The surface that this minibinder covered on its target, a putative bacterial histidine kinase protein, consisted mainly of a helical face and a neighboring loop. Exposed methionines lay along the helix, with aspartates toward one end and arginines toward the other, while the loop offered a stretch of backbone for hydrogen bonding.

The target sequence, which may be one domain of the protein: MTLILLVEDNDMNRDMLSRRLQRRQYRVTTANNGAIAVEKATLEKPDLILMDMELPIKDGWTASREIKATLDTPIIALTAHALSGDRDKALAAGCDDYTTKPINFDHLVAMIEQYLGKKNN

The starting binder, 77 residues long: SKKDEKFAKFIAKKFYPKFERELKERGLPPVSYKLMLKLLRKFLKFIKSNMSEPDPDPEDFYEDFLDTVELIQRKLQ

Modelled complex:
């Protein structure tokens, strides 16, 4: 069963998105900041990471760079801005892809399956 | 908006009896129909700010709403 690490600092967003992913038959582990995200990526070895870029303590750009320094786990960035600057920063940090907020959940699941090699239709 | 208000009223009308039962089963305080409608309006605003769902499935929306109410209530304890 696929394990997803969801990194999101807002309790309501984290809970809602986690439950939606679980309804799609994913296992979910969570982190509410970038430091915890790096720790859990190392210890739990998730199959994919959903990384909010605006995090306290250690931001998502920094956390993504640190994770990618030692792991090849796919990282999909969740960004607040569709402008090319955030896309370029996500890719420079080593993220494999990005999507913007507000989250289109069906599109997010399709992206997850693309990076896991499964069809989502 | 007019579409949002219609959707919130539809959810309240459709799910209020189930909502009452599920609050009781989860050990949560009862919520009146009027209060449920107020909470649904706030929740729909939250969803639209955080999720892009042009026509949300009513059952999925209701389940998210109920779970969010539980999350908030348990944090107030």
């Amino acid at each position: 069963m696929t394990l997803i690490l969801l990194v999101e600092d807002n309790d309501m967003n984290r809970d809602m998105l986690s439950r939606r992913l679980q309804r799609r038959q994913y296992r979910v582990t969570t982190a509410n900041n970038g430091a915890i995200a790096v720790e859990k990526a190392t210890l739990e070895k998730p199959d994919l990471i959903l990384m909010d870029m605006e995090l306290p303590i250690k931001d998502g750009w920094t956390a993504s760079r640190e994770i990618k320094a030692t792991l090849d786990t796919p990282i999909i960035a969740l960004t607040a801005h569709a402008l090319s600057g955030d896309r370029d920063k996500a890719l420079a940090a080593g993220c494999d892809d990005y999507t913007t907020k507000p989250i289109n959940f069906d599109h997010l699941v399709a992206m997850i399956e693309q990076y896991l090699g499964k069809k989502n239709n | 908006s007019k579409k949002d208000e219609k959707f919130a009223k539809f959810i309240a009308k459709k799910f209020y009896p189930k909502f009452e039962r599920e609050l009781k089963e989860r050990g949560l305080p009862p919520v009146s129909y009027k209060l449920m409608l107020k909470l649904l309006r706030k929740f729909l605003k939250f969803i639209k700010s955080n999720m892009s769902e042009p026509d949300p499935d009513p059952e999925d929306f209701y389940e998210d709403f109920l779970d969010t109410v539980e999350l908030i209530q348990r944090k107030l304890q």

The binder's second helix lay against target Met12, Asn13 and Met16, and the loop after it ran beside target Pro102 to Phe105. Its third helix faced the target's charged residues, from Asp11 to Arg23. All structures and binding changes described here were predicted by computer, and none was observed in an experiment. Each design was made from, and compared with, the best one up to that point, called the parent.

The first design, D67E/L71K, altered the third helix, where Asp67 formed a salt bridge with target Arg19 and Leu71 rested on target Met12 and Asp15. What the pair did to predicted binding was leave it much as it was, so the parent stayed. Glu67 touched Arg19 without the bridge, which binder Asp64 took over. Lys71 paired with Asp15 but left Met12, so gains and losses may have cancelled.

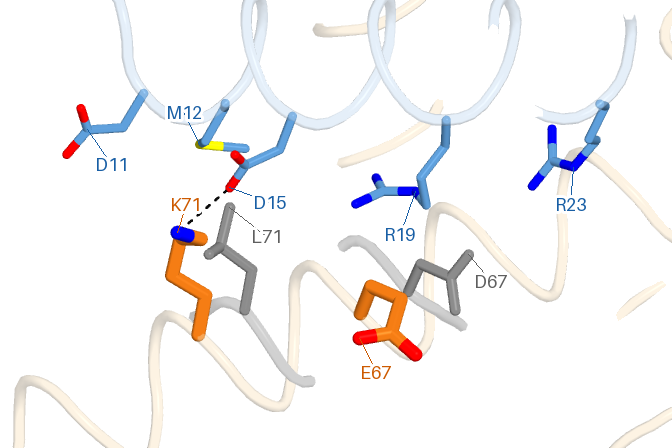
D67E/L71K near target Met12, Asp15 and Arg19, with old side chains in gray, new ones in orange and target residues in blue. Throughout, dashed lines are the polar contacts of just the one model drawn; the text goes by what most predictions agree on, which may be fewer bonds.

S49Y/N50T changed the end of the second helix. Ser49 only grazed target Pro102, whereas Asn50 hydrogen-bonded to target Asn13 and, backbone to backbone, to Ile103. The parent was predicted to be the better binder by far. The new design could not be placed reliably on the target, so neither its contacts nor the share of each mutation could be read.

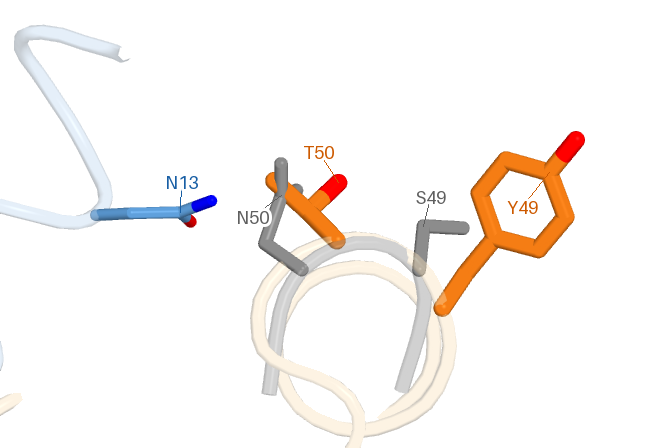
S49Y/N50T beside target Asn13, with the old binder laid onto the new pose.

S49K/S52D replaced the same Ser49 along with Ser52, a loop residue that lay against target Pro102 and Asn104 and made a backbone hydrogen bond with Ile103. Incorporating the pair boosted predicted affinity, and this design became the parent. Lys49 and Asp52 touched just what the serines had touched, which left the gain unexplained.

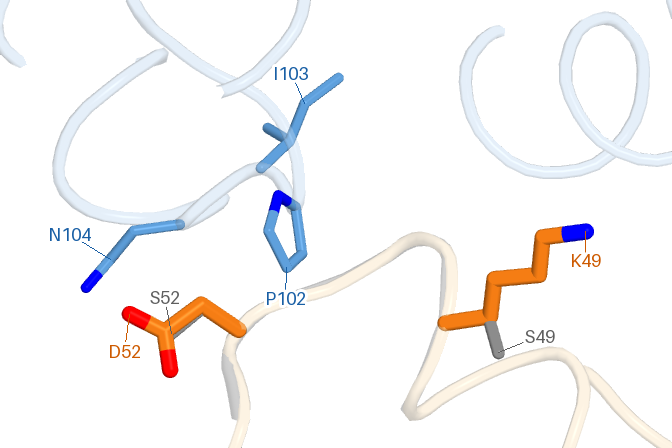
S49K/S52D with target Pro102, Ile103 and Asn104.

D64I put a hydrocarbon side chain in place of the third-helix aspartate that formed salt bridges with target Arg20 and Arg23. As for its effect, it hurt modelled binding and was dropped. Ile64 packed against target Met16, Arg19 and Arg20, binder Asp60 took up Arg23, and binder Met51 lost touch with Arg20. The added packing probably could not repay the loss of a negative charge between the arginines.

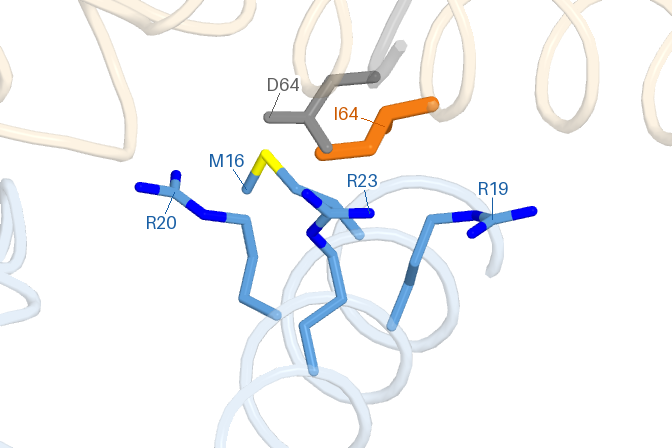
D64I among target Met16, Arg19, Arg20 and Arg23.

D67G removed the side chain of Asp67, and with it a salt bridge to target Arg19. What this did to computed binding was strengthen it, and the mutation was carried forward. Gly67 hardly reached target Asp15 and Arg19, but binder Asp60 now bridged to target Arg23 and binder Asp64 packed against target Arg20. Losing the side chain may have let the third helix settle more favorably against those arginines.

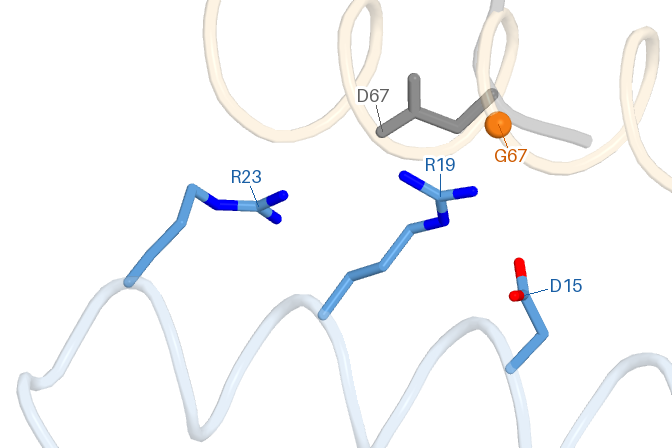
D67G with target Asp15, Arg19 and Arg23.

I47F introduced an aromatic ring in the second helix, where Ile47 leaned on target Met16. With it in place, the parent was outperformed in the prediction, and the new design took over. Phe47 also touched Met16, and binder Phe43, a helical turn away, now joined it. The larger residue plausibly helped to form an aromatic cluster around the methionine, whose flexible, polarizable side chain sits well against rings.

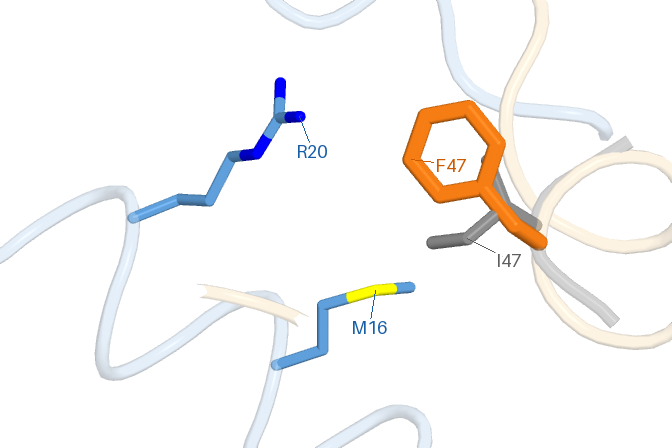
I47F beside target Met16 and Arg20.

F46D exchanged the neighboring ring, which spanned target Met12, Asn13 and Met16, for a short acid. Incorporating it reduced predicted affinity sharply, and the parent was kept. Asp46 reached only Met12. Binder Phe43 also came away from Met16, and binder Leu71 from target Asp15. The likely cause was the loss of a broad nonpolar cover for the methionines, perhaps compounded by the cost of shielding a charge from water.

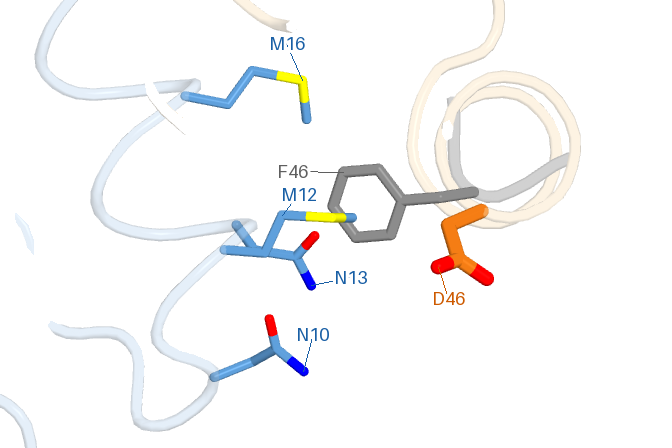
F46D with target Asn10, Met12, Asn13 and Met16.

D60K/E63M changed third-helix residues that met target Arg23, Asp60 through a salt bridge and Glu63 through packing. On the question of binding, the model saw little change, and the pair was not adopted. Met63 still lay against Arg23, while Lys60 lost the bridge and sat near the like charge of target Arg24. Binder Met51 left target Phe105, but binder Arg26 was no longer close to target Arg19, a relief of repulsion that may have offset the losses.

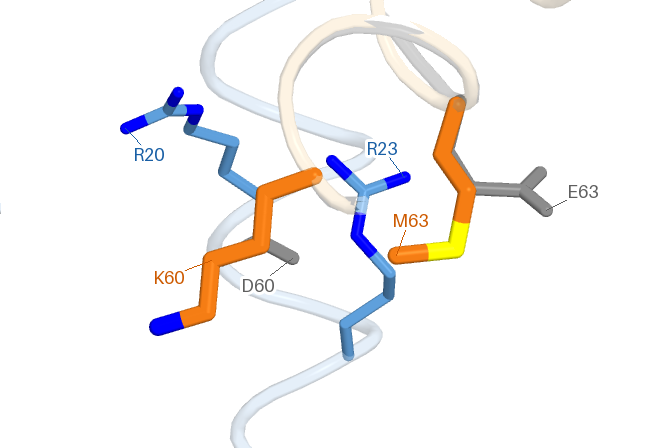
D60K/E63M near target Arg20 and Arg23.

E53M replaced the loop glutamate that paired with target Arg20. Its predicted effect was to leave binding about where it stood, so Glu53 stayed. Met53 packed against target Phe105 instead, apparently trading a salt bridge for a nonpolar contact of similar worth.

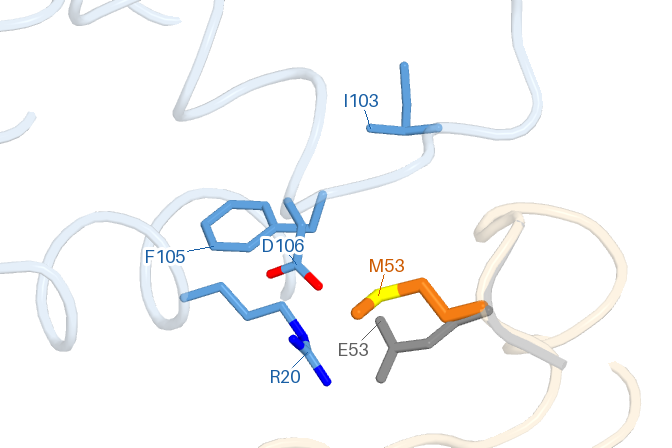
E53M with target Arg20, Ile103, Phe105 and Asp106.

F47I/D52M restored isoleucine where Phe47 met target Met16, and put methionine where Asp52 lay along target Pro102 to Asn104. The parent remained much the better binder in the model. Both new residues kept the contacts of the old ones, and binder Met51 gained target Ile103, but binder Phe43 lost Met16. That fitted the idea that a ring at 47 supported Phe43, although Met52 could have contributed to the drop.

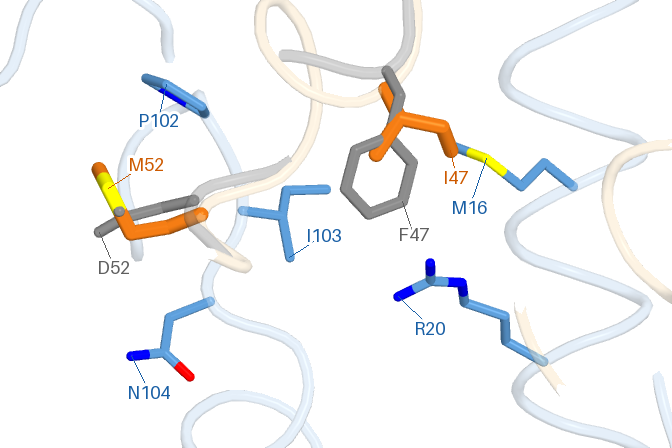
F47I/D52M with target Met16, Arg20 and Pro102 to Asn104.

F47W enlarged the ring that faced target Met16. Incorporating tryptophan did not appreciably alter predicted affinity, and Phe47 was retained. Trp47 only brushed target Met16 and Arg20, yet binder Phe43 kept its contact. Aromatic bulk at this position may therefore have mattered more than direct packing on the target.

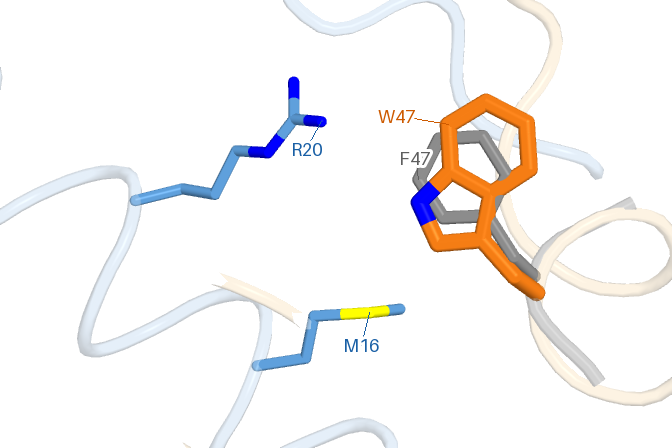
F47W beside target Met16 and Arg20.

F46I/E53P replaced both the ring over target Met12, Asn13 and Met16 and the glutamate paired with target Arg20. This combination hurt predicted binding badly and was set aside. Ile46 touched only Met12, Pro53 made no lasting contact, and binder Asp52 lost target Asn104, though binder Met51 gained Ile103. Isoleucine seemed unable to match the ring's reach despite being nonpolar, but proline may also have strained the loop.

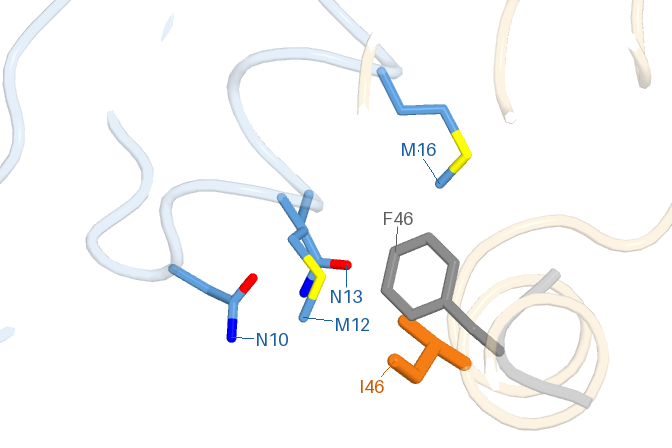
F46I with target Asn10, Met12, Asn13 and Met16.

D60E/E63L returned to the residues around target Arg23, lengthening the acid that bridged to it and making the one that packed on it nonpolar. What the pair did to modelled binding was strengthen it, and both mutations entered the parent. Glu60 kept the bridge and Leu63 the packing, so the contacts gave no clear reason. Leucine may have suited the hydrocarbon stem of the arginine while glutamate reached its charged tip, but neither was tried alone.

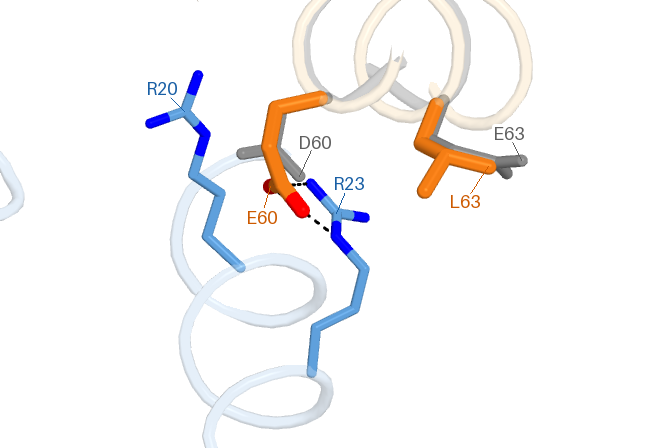
D60E/E63L near target Arg20 and Arg23.

D52A trimmed the loop residue that touched target Pro102 and Asn104 and hydrogen-bonded to Ile103. The resulting design roughly matched the parent in predicted binding and did not replace it. Ala52 preserved all those contacts, which suggested that they depended on the path of the backbone more than on the acid.

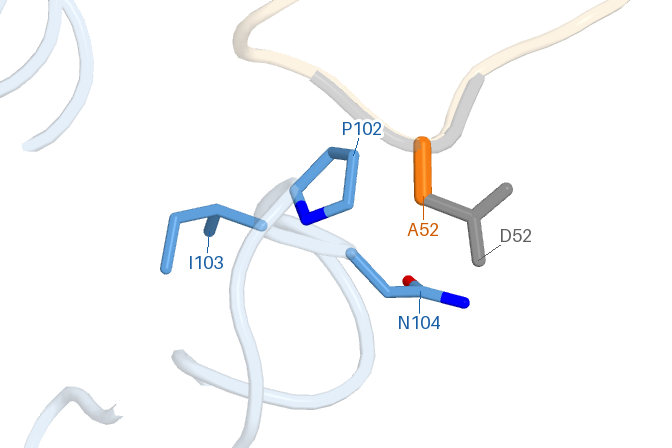
D52A with target Pro102, Ile103 and Asn104.

K49S brought back serine where Lys49 skimmed target Pro102. Incorporating it left computed affinity essentially unaltered, and the parent kept its lysine. Ser49 made the same glancing contact. Neither side chain from S49K/S52D thus appeared to be needed individually in this parent, and the earlier gain could not be assigned to either.

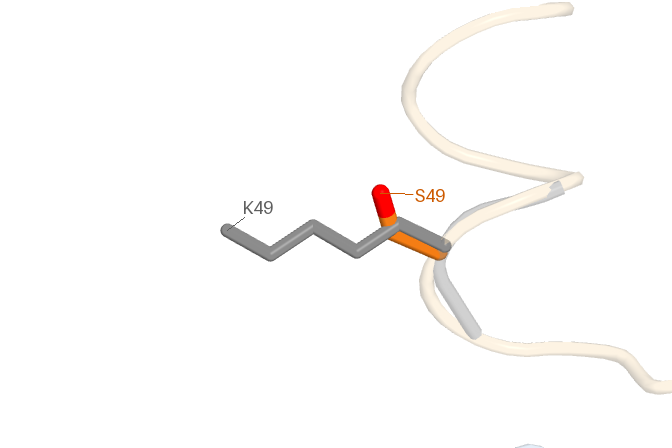
K49S, with no target residue near enough to be drawn.

D52G/D64Y removed the side chain beside target Pro102 and Asn104, and put tyrosine in place of Asp64, which by now touched target Met16 as well as bridging Arg20 and Arg23. In the prediction this hurt binding severely, and the parent stood. No trustworthy arrangement of the complex emerged. Losing the acid at 64 was a plausible cause, given D64I, but a loop loosened by glycine could not be excluded.

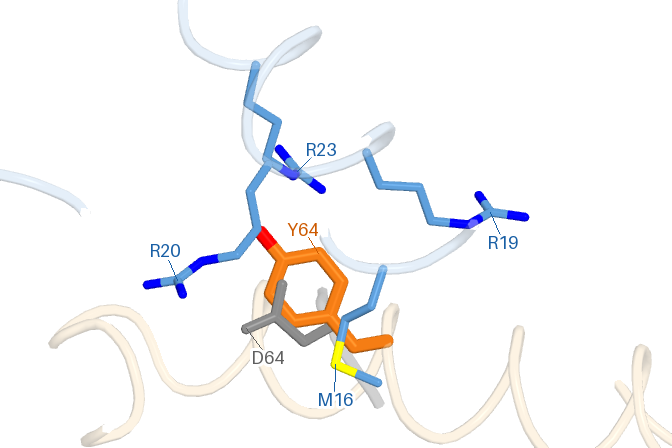
D64Y among target Met16, Arg19, Arg20 and Arg23.

N50M/D52F placed nonpolar residues where Asn50 hydrogen-bonded to target Asn13 and Asp52 lay against target Pro102 and Asn104. The predicted result was to leave binding about as it was, and neither was kept. Met50 gave up the bond to Asn13 but packed on target Asn13, Met16 and Leu17, while binder Met51 lost Leu17 and binder Phe47 regained a contact with Met16. Phe52 touched what the aspartate had, and the backbone bonds to target Ile103 survived. New packing probably made up for the lost polar contact.

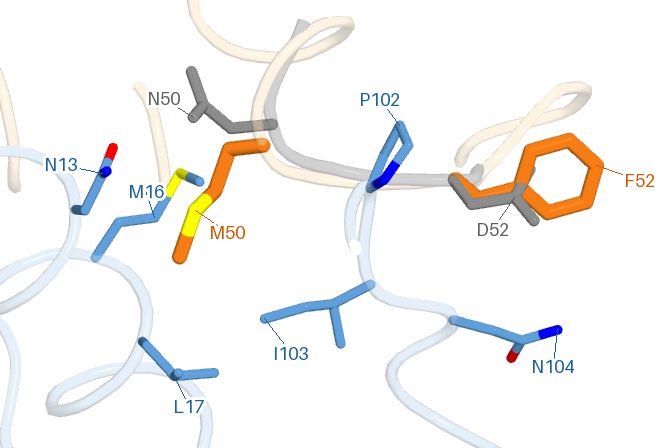
N50M/D52F with target Asn13, Met16, Leu17 and Pro102 to Asn104.

D4E/D52N lengthened Asp4, a first-helix residue with no persistent target contact, and neutralized Asp52 beside target Pro102 to Asn104. The parent was matched as a predicted binder and stayed in place. Glu4 likewise stayed off the target and Asn52 kept the loop contacts, again implying that the charge at 52 was dispensable.

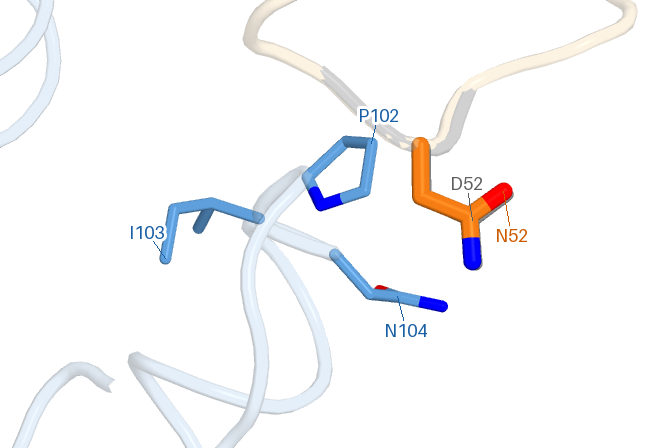
D52N with target Pro102, Ile103 and Asn104.

F46I/D64L put aliphatic side chains in place of the ring covering target Met12, Asn13 and Met16 and the acid bridging target Arg20 and Arg23. Incorporating them greatly reduced expected affinity, and they were discarded. Ile46 again reached only Met12, and Leu64 touched Met16 and Arg20 without the salt bridges. Binder Glu60 picked up Arg20, but the binder's loop lost contact with target Phe105 and Asn104. Earlier results at both positions suggested that each mutation had a cost.

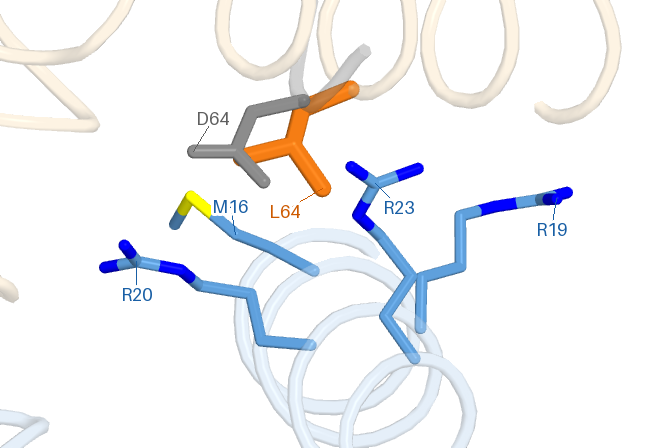
D64L among target Met16, Arg19, Arg20 and Arg23.

The best design overall was the one produced by D60E/E63L, which differed from the start by I47F/S49K/S52D/D60E/E63L/D67G. It was predicted to bind far better than the starting binder, and its interface was modelled with confidence.

Its sequence: SKKDEKFAKFIAKKFYPKFERELKERGLPPVSYKLMLKLLRKFLKFFKKNMDEPDPDPEEFYLDFLGTVELIQRKLQ

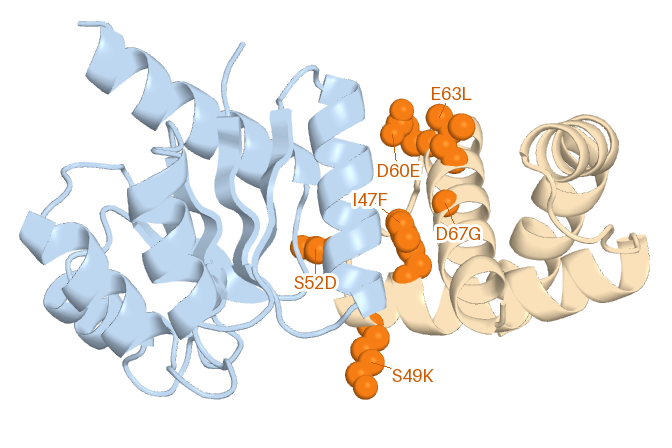
The whole final complex, with the target in pale blue, the binder in pale orange and the side chains that differ from the start as orange spheres.

Taken together, the predictions favored aromatic cover for the target's methionines and acids for its arginines. Binder Phe46 spanned target Met12, Asn13 and Met16, and Phe43 added to the cover of Met16. Phenylalanine or tryptophan suited position 47, perhaps indirectly, since Phe47 had no steady target contact in the final complex. On the third helix, the favored arrangement was Asp64 between target Arg20 and Arg23, the pair Glu60 and Leu63 against Arg23, and glycine rather than aspartate at 67. Binder Glu70, Leu71 and Lys75 completed the interface at target Arg19, Asp15, Met12 and Asp11, though none was varied alone.

Along the target's loop, the models favored keeping the backbone hydrogen bonds from binder positions 50 and 52 to Ile103, with Met51 packed nearby. Side chains there had more freedom, as alanine or asparagine at 52, serine at 49 and methionine at 53 each made little predicted difference. The clearest things to avoid were a smaller, nonaromatic residue at 46 and a hydrophobic replacement for the acid at 64, along with the combination S49Y/N50T.